# Side-chain requirements of a minibinder against a plant helicase ATP-binding domain

The target is a helicase ATP-binding domain-containing protein from Mesangiospermae, possibly a single domain of it: MPAFIGLSFVSALMENQVSALKDKGIPAEFLSSSQTSQVRKQIYEDLESVKPSLRLLYVTPELIDTIGFKSRLVKLHSRGLLNLITIDEAHCISSWGHDFRPSYRKLSTLRSHLPNIPVLALTATAAPKVQNDIIGSLSLESPLVLKSSFNRPNIYYEGQI

The starting design is a 63-residue minibinder: MDKRERVARAALRFFGRSGEVTAFFARPRDDDGDPPRIEPVDVPDDDDAFVDFLEALREFLDD

Co-folded model of the target and the binder:
């Protein structure tokens, strides 16, 4: 059975999210410059194995800008092991927003290297200019856009309980 | 419900945070080749949100 690997690009709270997932028995890891090279090597060795155990990989946007990491993603894709790309805090892509980060803007090249993978972008409430900039920068074709409130219940409730 | 919408809603549930969240979901291209297959995987019994998300994504990609 081929393994599923979802890639999530987040800039903060990544360690807390990964720790919570591990507590639930979900095979998740993160890659950041704060880790030792030995820890990163172990993660890469799992990803290069015949049957990776990892299900979710959280990565800082700065790491994805490296040629070495991009080539690893292309290999995962060619093996059919990369099935979703998630970009958290996607408003950081836009210079129209108050949290612009250049490393996020560089994620725009991701689609050309990883064809046929669904992309999920998540952000807090964003002005229309920021939303359009996210869609354009990530080359999202006819994206489904949903808005939700998580203070109970979801405002897009498809069957309000 | 559209399978694309089902994935996006399940993703909001799994990845969601406090406050208001907007999600943008798209598949980058058409059926030019078989998309990667996602098969049901054994996850811990107490993680319904993750399992629901994986199942929704699998069904979307298997179309």
């Amino acid at each position: 059975m081929p393994a599923f690997i979802g890639l999530s690009f987040v800039s903060a709270l990544m360690e807390n999210q990964v720790s919570a997932l591990k507590d639930k028995g979900i095979p998740a890891e993160f890659l950041s410059s704060s880790q030792t090279s030995q820890v990163r090597k172990q993660i890469y060795e799992d990803l290069e194995s015949v049957k990776p155990s990892l299900r979710l990989l959280y990565v800082t946007p700065e790491l994805i800008d490296t040629i070495g990491f991009k080539s690893r993603l292309v290999k995962l894709h060619s093996r059919g092991l990369l099935n979703l790309i998630t970009i958290d805090e996607a408003h950081c892509i836009s210079s129209w927003g108050h949290d612009f980060r250049p490393s996020y803007r560089k994620l725009s090249t991701l689609r050309s290297h990883l064809p046929n993978i669904p992309v999920l972008a998540l952000t807090a409430t964003a002005a229309p200019k920021v939303q359009n900039d996210i869609i354009g920068s990530l080359s999202l074709e006819s994206p489904l856009v949903l808005k939700s409130s998580f203070n109970r219940p979801n405002i897009y409730y498809e069957g309000q309980i | 419900m559209d399978k694309r919408e089902r994935v996006a809603r399940a993703a909001l549930r799994f990845f969601g945070r406090s406050g208001e969240v907007t999600a943008f979901f798209a598949r980058p291209r058409d059926d030019d080749g078989d998309p990667p297959r996602i098969e049901p995987v054994d996850v811990p019994d107490d993680d319904d949100a993750f399992v629901d998300f994986l199942e929704a994504l699998r069904e979307f990609l298997d179309d």

The site centres on two largely hydrophobic target strands, Val119 to Thr123 and Leu144 to Ser148. The binder's first strand forms backbone hydrogen bonds with both, while its two helices cover nonpolar target residues including Leu56, Leu84 and Leu146. All structures and binding outcomes here are computational predictions, not measurements. Each design is made from, and compared with, the best so far, called the incumbent.

## The first strand and first helix

The first design combines M1R, A8Y, E20Y and A26W, and is expected to be a weaker binder. Beforehand, binder Ala8 rests against target Leu146, and binder Ala26 against target Leu140 and Pro143. Afterwards the binder cannot be placed reliably. Crowding at either alanine is plausible, but no single substitution can be blamed.

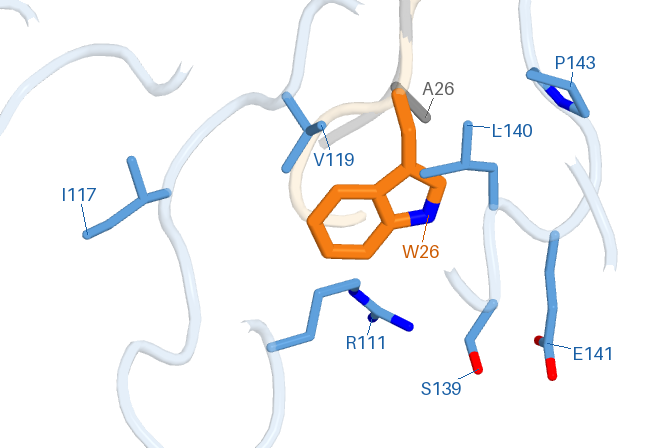
A26W near target Val119, Leu140 and Pro143, with the old side chain gray, the new one orange and target residues blue. Each close-up shows one of several predicted models, with close polar atoms joined by dashes; the text goes by what most predictions agree on, which may be fewer bonds.

With A23L, the modelled interaction is essentially unchanged. Leucine keeps the backbone hydrogen bond to target Leu146 and adds contacts with target Leu120 and Leu122. The larger side chain seems to fit without benefit, and the starting design remains the incumbent.

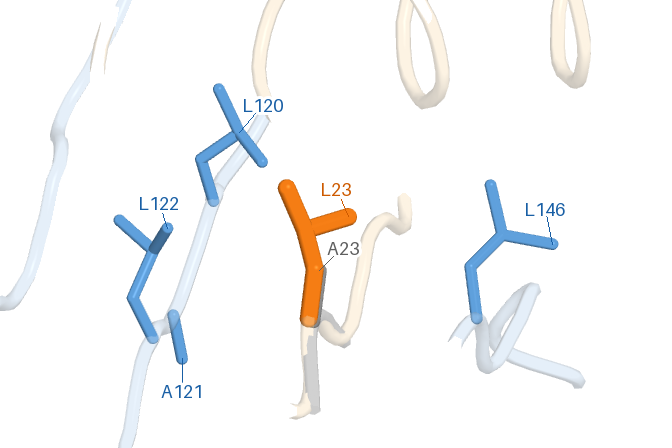
A23L beside target Leu120, Leu122 and Leu146.

V7A makes the modelled interaction stronger and is carried forward. Neither valine nor alanine here touches the target steadily, so the effect is probably indirect, perhaps a resettling of the first helix. Binder Phe14 gains target Ile26, and binder Phe15 exchanges target Leu122 for Leu56 and Leu84, although binder Ala8 and Ala11 lose contacts.

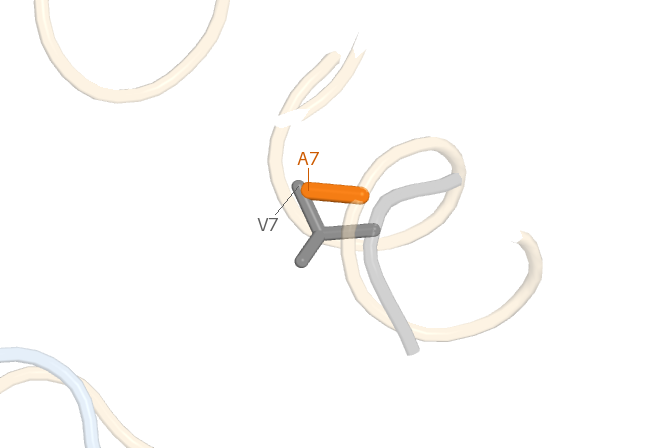
V7A, with no target residue near enough to be drawn.

A design carrying E20D, R29K, E39A and L54V is expected to bind about as well as the incumbent, and is set aside. Binder Asp20 gains a hydrogen bond to the backbone of target Phe150, while binder Lys29 remains peripheral. Contact with target Met1 is lost at binder position 39 and gained at 54. These changes may cancel or may each matter little.

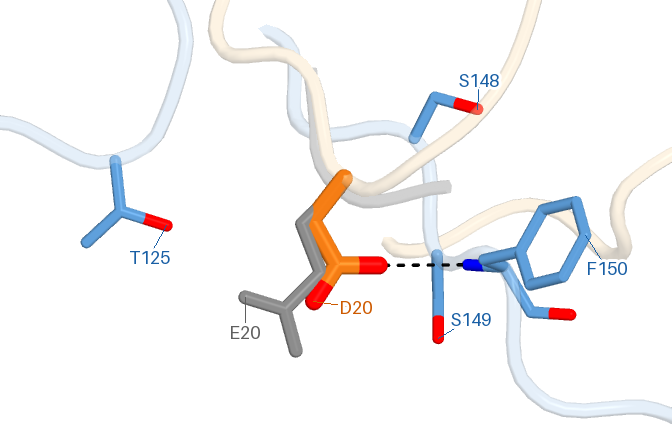
E20D near target Ser148, Ser149 and Phe150.

With A8M, the modelled interaction gets much weaker. The alanine only grazes target Leu144 and Leu146; methionine lies against both, but binder Phe15 loses target Leu56. A bulky residue here may prop the helix away from its seat, which would also fit the earlier design containing A8Y.

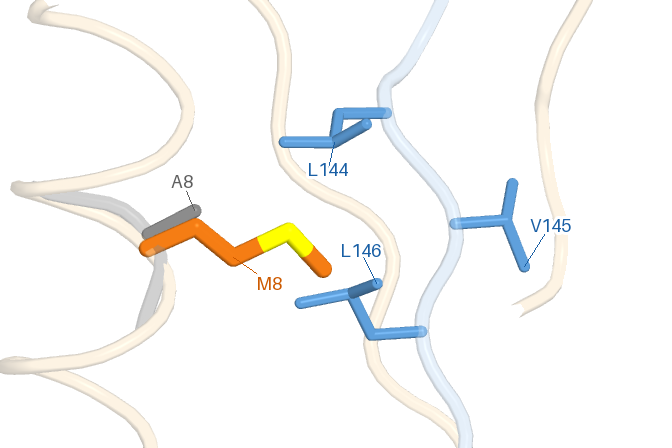
A8M beside target Leu144, Val145 and Leu146.

## The first strand and its flanking loops

The A26L design is expected to be a much weaker binder. Binder Ala26 makes a backbone hydrogen bond to target Val119 and fits against Leu140 and Pro143. Leucine gives up all of these for target Pro118, and the binder shifts, its Phe24 losing target Ile134. The space apparently accommodates little more than a methyl group.

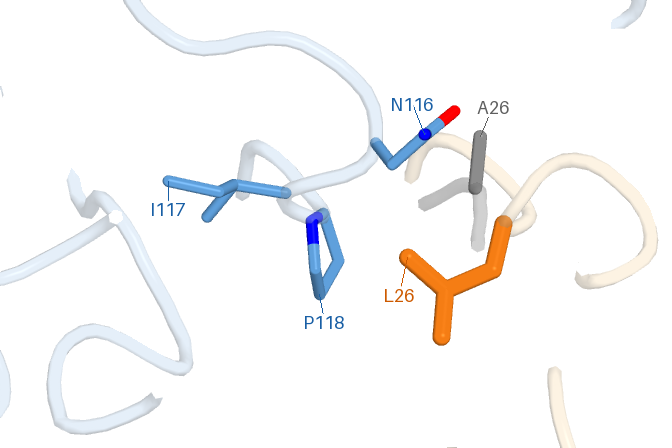
A26L near target Asn116, Ile117 and Pro118, with the old binder superimposed on the new pose.

Together, E20V and R27W make the modelled interaction much weaker. Valine reaches target Leu122 from a previously marginal position, and tryptophan adds target Leu144 to the arginine's contact with Pro118. However, the binder moves, and its Arg4 loses both Leu144 and the hydrogen bond to target Ser142. The new hydrophobic contacts seem not to repay that displacement.

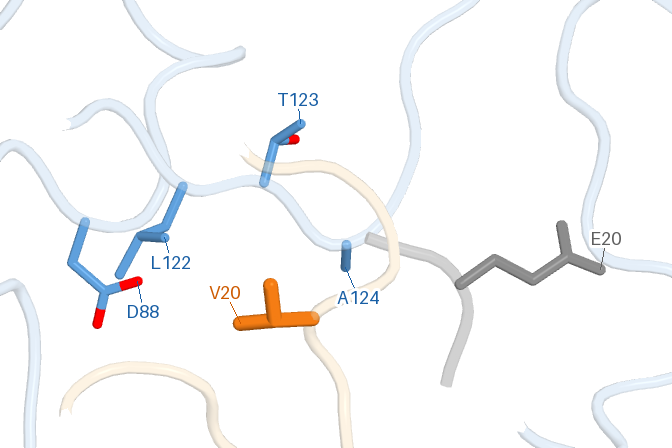
E20V near target Asp88, Leu122 and Thr123, with the old binder overlaid on the new pose.

Combining T22S, A23L, A26V and D32L is also expected to give a much weaker binder. The pose changes, and binder positions 22, 23 and 26 lose their backbone hydrogen bonds to target Thr123, Leu146 and Val119, respectively. Since A23L alone is tolerated and A26L is not, Val26 is a reasonable suspect, though it is not tested separately.

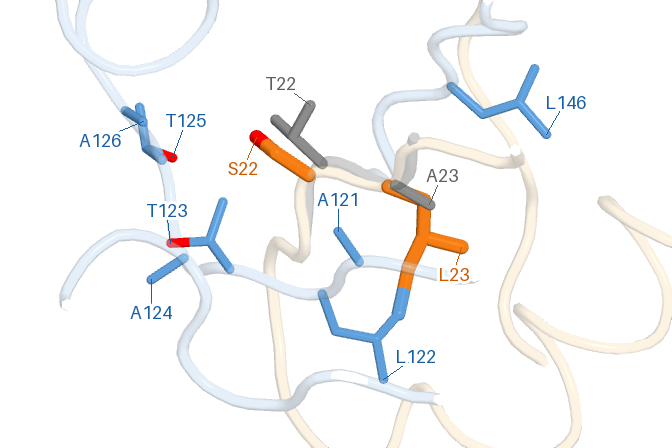
A23L and T22S near target Ala121, Leu122, Thr123 and Leu146.

## The second strand and the loop after the first helix

With R17M and I38V, the modelled interaction gets weaker. Methionine trades the arginine's salt bridge to target Asp88 for nonpolar contact with Leu122, while the shorter valine loses target Pro2 and Asn83. Binder Phe15 also loses target Leu56 and Leu84. The missing charge pair and the reduced packing could both contribute.

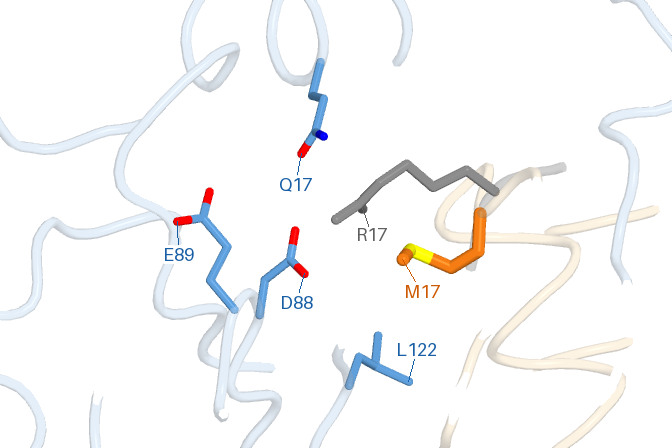
R17M near target Gln17, Asp88 and Leu122.

The design with V21T, I38T, E39I and F60Y is expected to be a stronger binder and becomes the incumbent. The second strand changes partners. Binder Thr38 meets target Lys147 instead of Pro2 and Asn83. Binder Ile39, whose predecessor touches target Met1, covers Leu144 and Leu146 and forms backbone hydrogen bonds with Val145 and Lys147.

Meanwhile, binder Thr21 retains backbone pairing with target Ser148, and binder Tyr60 retains contact with target Pro118. Isoleucine suits both a strand and a leucine-rich surface, making the new pairing an attractive explanation, but the gain belongs to the four substitutions jointly.

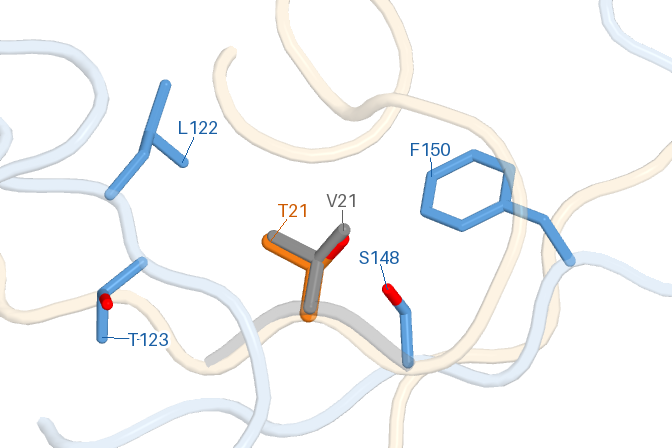
V21T beside target Leu122, Thr123 and Ser148.

Introducing G19W and V41N makes the modelled interaction weaker. Tryptophan adds side-chain contact with target Phe150. Asparagine adds a backbone hydrogen bond to target Ser149 but gives up the valine's contact with Leu146, and binder Ile39 loses target Leu144. Poorer hydrophobic cover may be responsible, as may the loss of a flexible loop glycine.

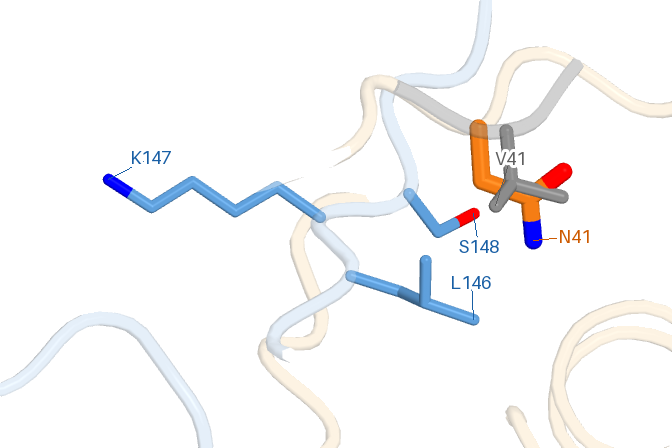
V41N beside target Leu146, Lys147 and Ser148.

## The second helix

L57F leaves the modelled interaction about the same, and the incumbent stands. Leucine makes only glancing contacts, whereas phenylalanine settles against target Phe4, Leu84 and Pro118. Losses elsewhere may offset this fit, including the hydrogen bond from binder Arg27 to the backbone of target Asn116.

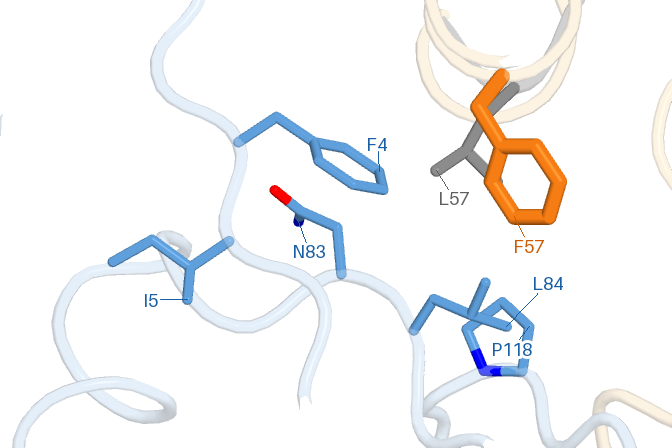
L57F among target Phe4, Leu84 and Pro118.

The L54W design is expected to be neither a stronger nor a weaker binder, and is not retained. Tryptophan reaches target Phe4 and Arg55, where leucine merely brushes Ile5 and Arg55. Binder Arg37, however, loses its backbone hydrogen bond to target Val145, possibly cancelling any benefit.

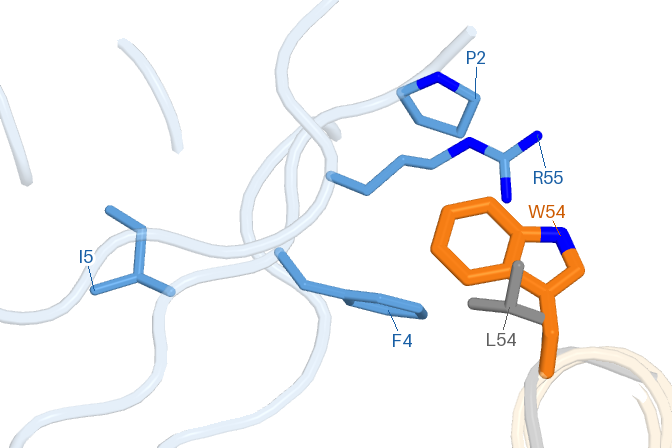
L54W near target Phe4, Ile5 and Arg55.

When P40E accompanies L57F, the modelled interaction gets stronger, and both are carried forward. Binder Phe57 again meets target Phe4, Leu84 and Pro118, while binder Ala23 gains target Leu122. Because L57F alone is neutral, P40E appears to matter, either by itself or in combination. Like the proline, Glu40 only skims target Lys147, so its contacts do not explain the gain; removing proline may relax the strand's backbone.

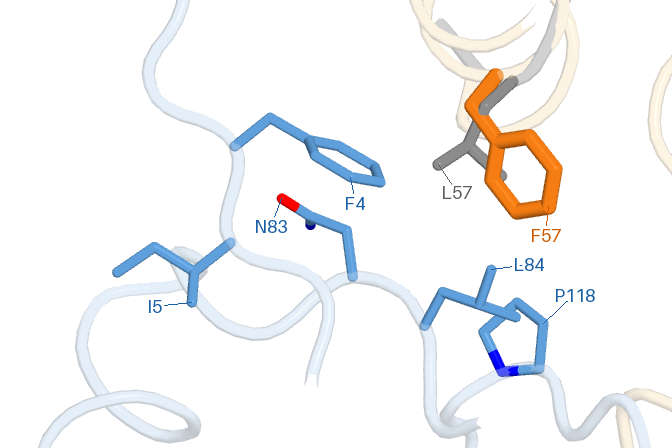
L57F with target Phe4, Asn83, Leu84 and Pro118.

## The rim of the interface

With S18E, the modelled interaction holds steady and the incumbent stays. Serine lightly touches target Phe150, and glutamate lightly touches target Asn151, consistent with an exposed position that contributes little.

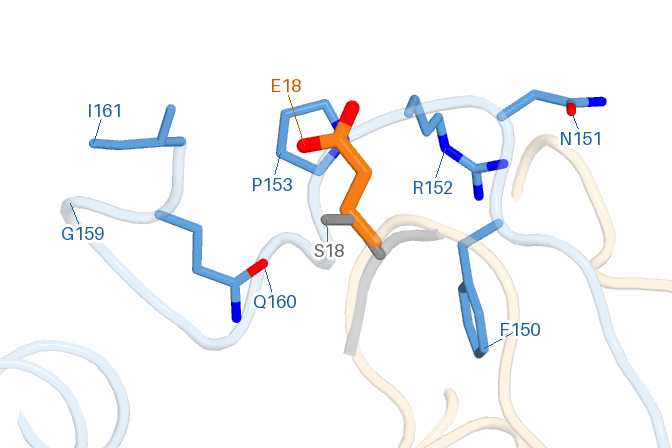
S18E near target Phe150, Asn151 and Arg152.

A design bearing R4Y, E5W, G16L and R37H is expected to be a much weaker binder. Binder Tyr4 keeps target Leu144 but loses the arginine's hydrogen bond to the Ser142 backbone. Binder Trp5 gains firmer contact with Leu144, binder Leu16 stays marginal, and binder His37 preserves backbone pairing with target Val145. Binder Asp31 also loses target Glu141 and Ser142, so disrupted polar contacts at this edge are one possible cause.

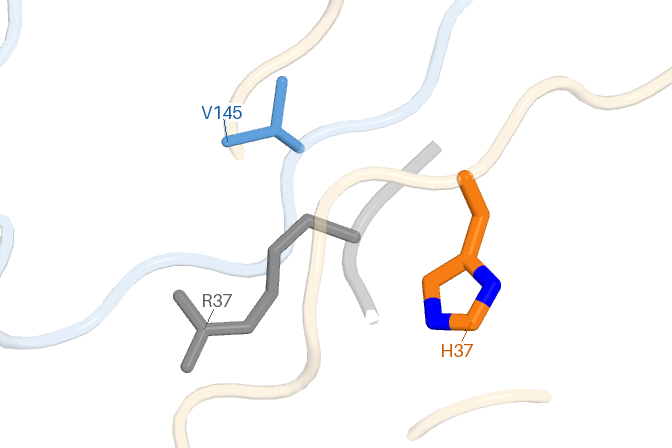
R37H beside target Val145, with the old binder superimposed on the new pose.

## The interface as a whole

The best design is the one produced by P40E with L57F, which also inherits V7A, V21T, I38T, E39I and F60Y. Its interface is confidently modelled, and it is expected to be a much stronger binder than the starting design.

Its sequence is: MDKRERAARAALRFFGRSGETTAFFARPRDDDGDPPRTIEVDVPDDDDAFVDFLEAFREYLDD

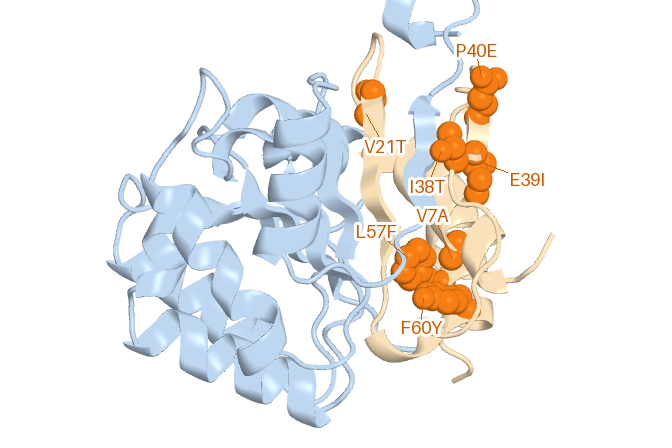
The final complex, with the target pale blue, the binder pale orange and side chains that differ from the start as orange spheres.

The predictions favor a binder whose residues 21 to 26 pair with both target strands, with Phe24 against target Ile134, Ile135 and Val145. They also favor a second strand paired with target Val145 and Lys147, carrying nonpolar, branched Ile39 and Val41, with glutamate rather than proline between them. On the binder's helices, Phe14, Phe15, Phe50, Phe53, Phe57, Tyr60 and Leu61 supply hydrophobic cover, and alanine is preferred to valine at position 7. Binder Arg4 and Arg17 appear worth keeping for their polar contacts with target Ser142 and Asp88, although neither is changed alone.

The predictions most clearly disfavor bulk at binder Ala8 and Ala26. Larger residues are tolerated at positions 23, 54 and 57 but bring no modelled gain alone, and added hydrophobic contact is disfavored where it comes at the cost of strand pairing or the polar anchors.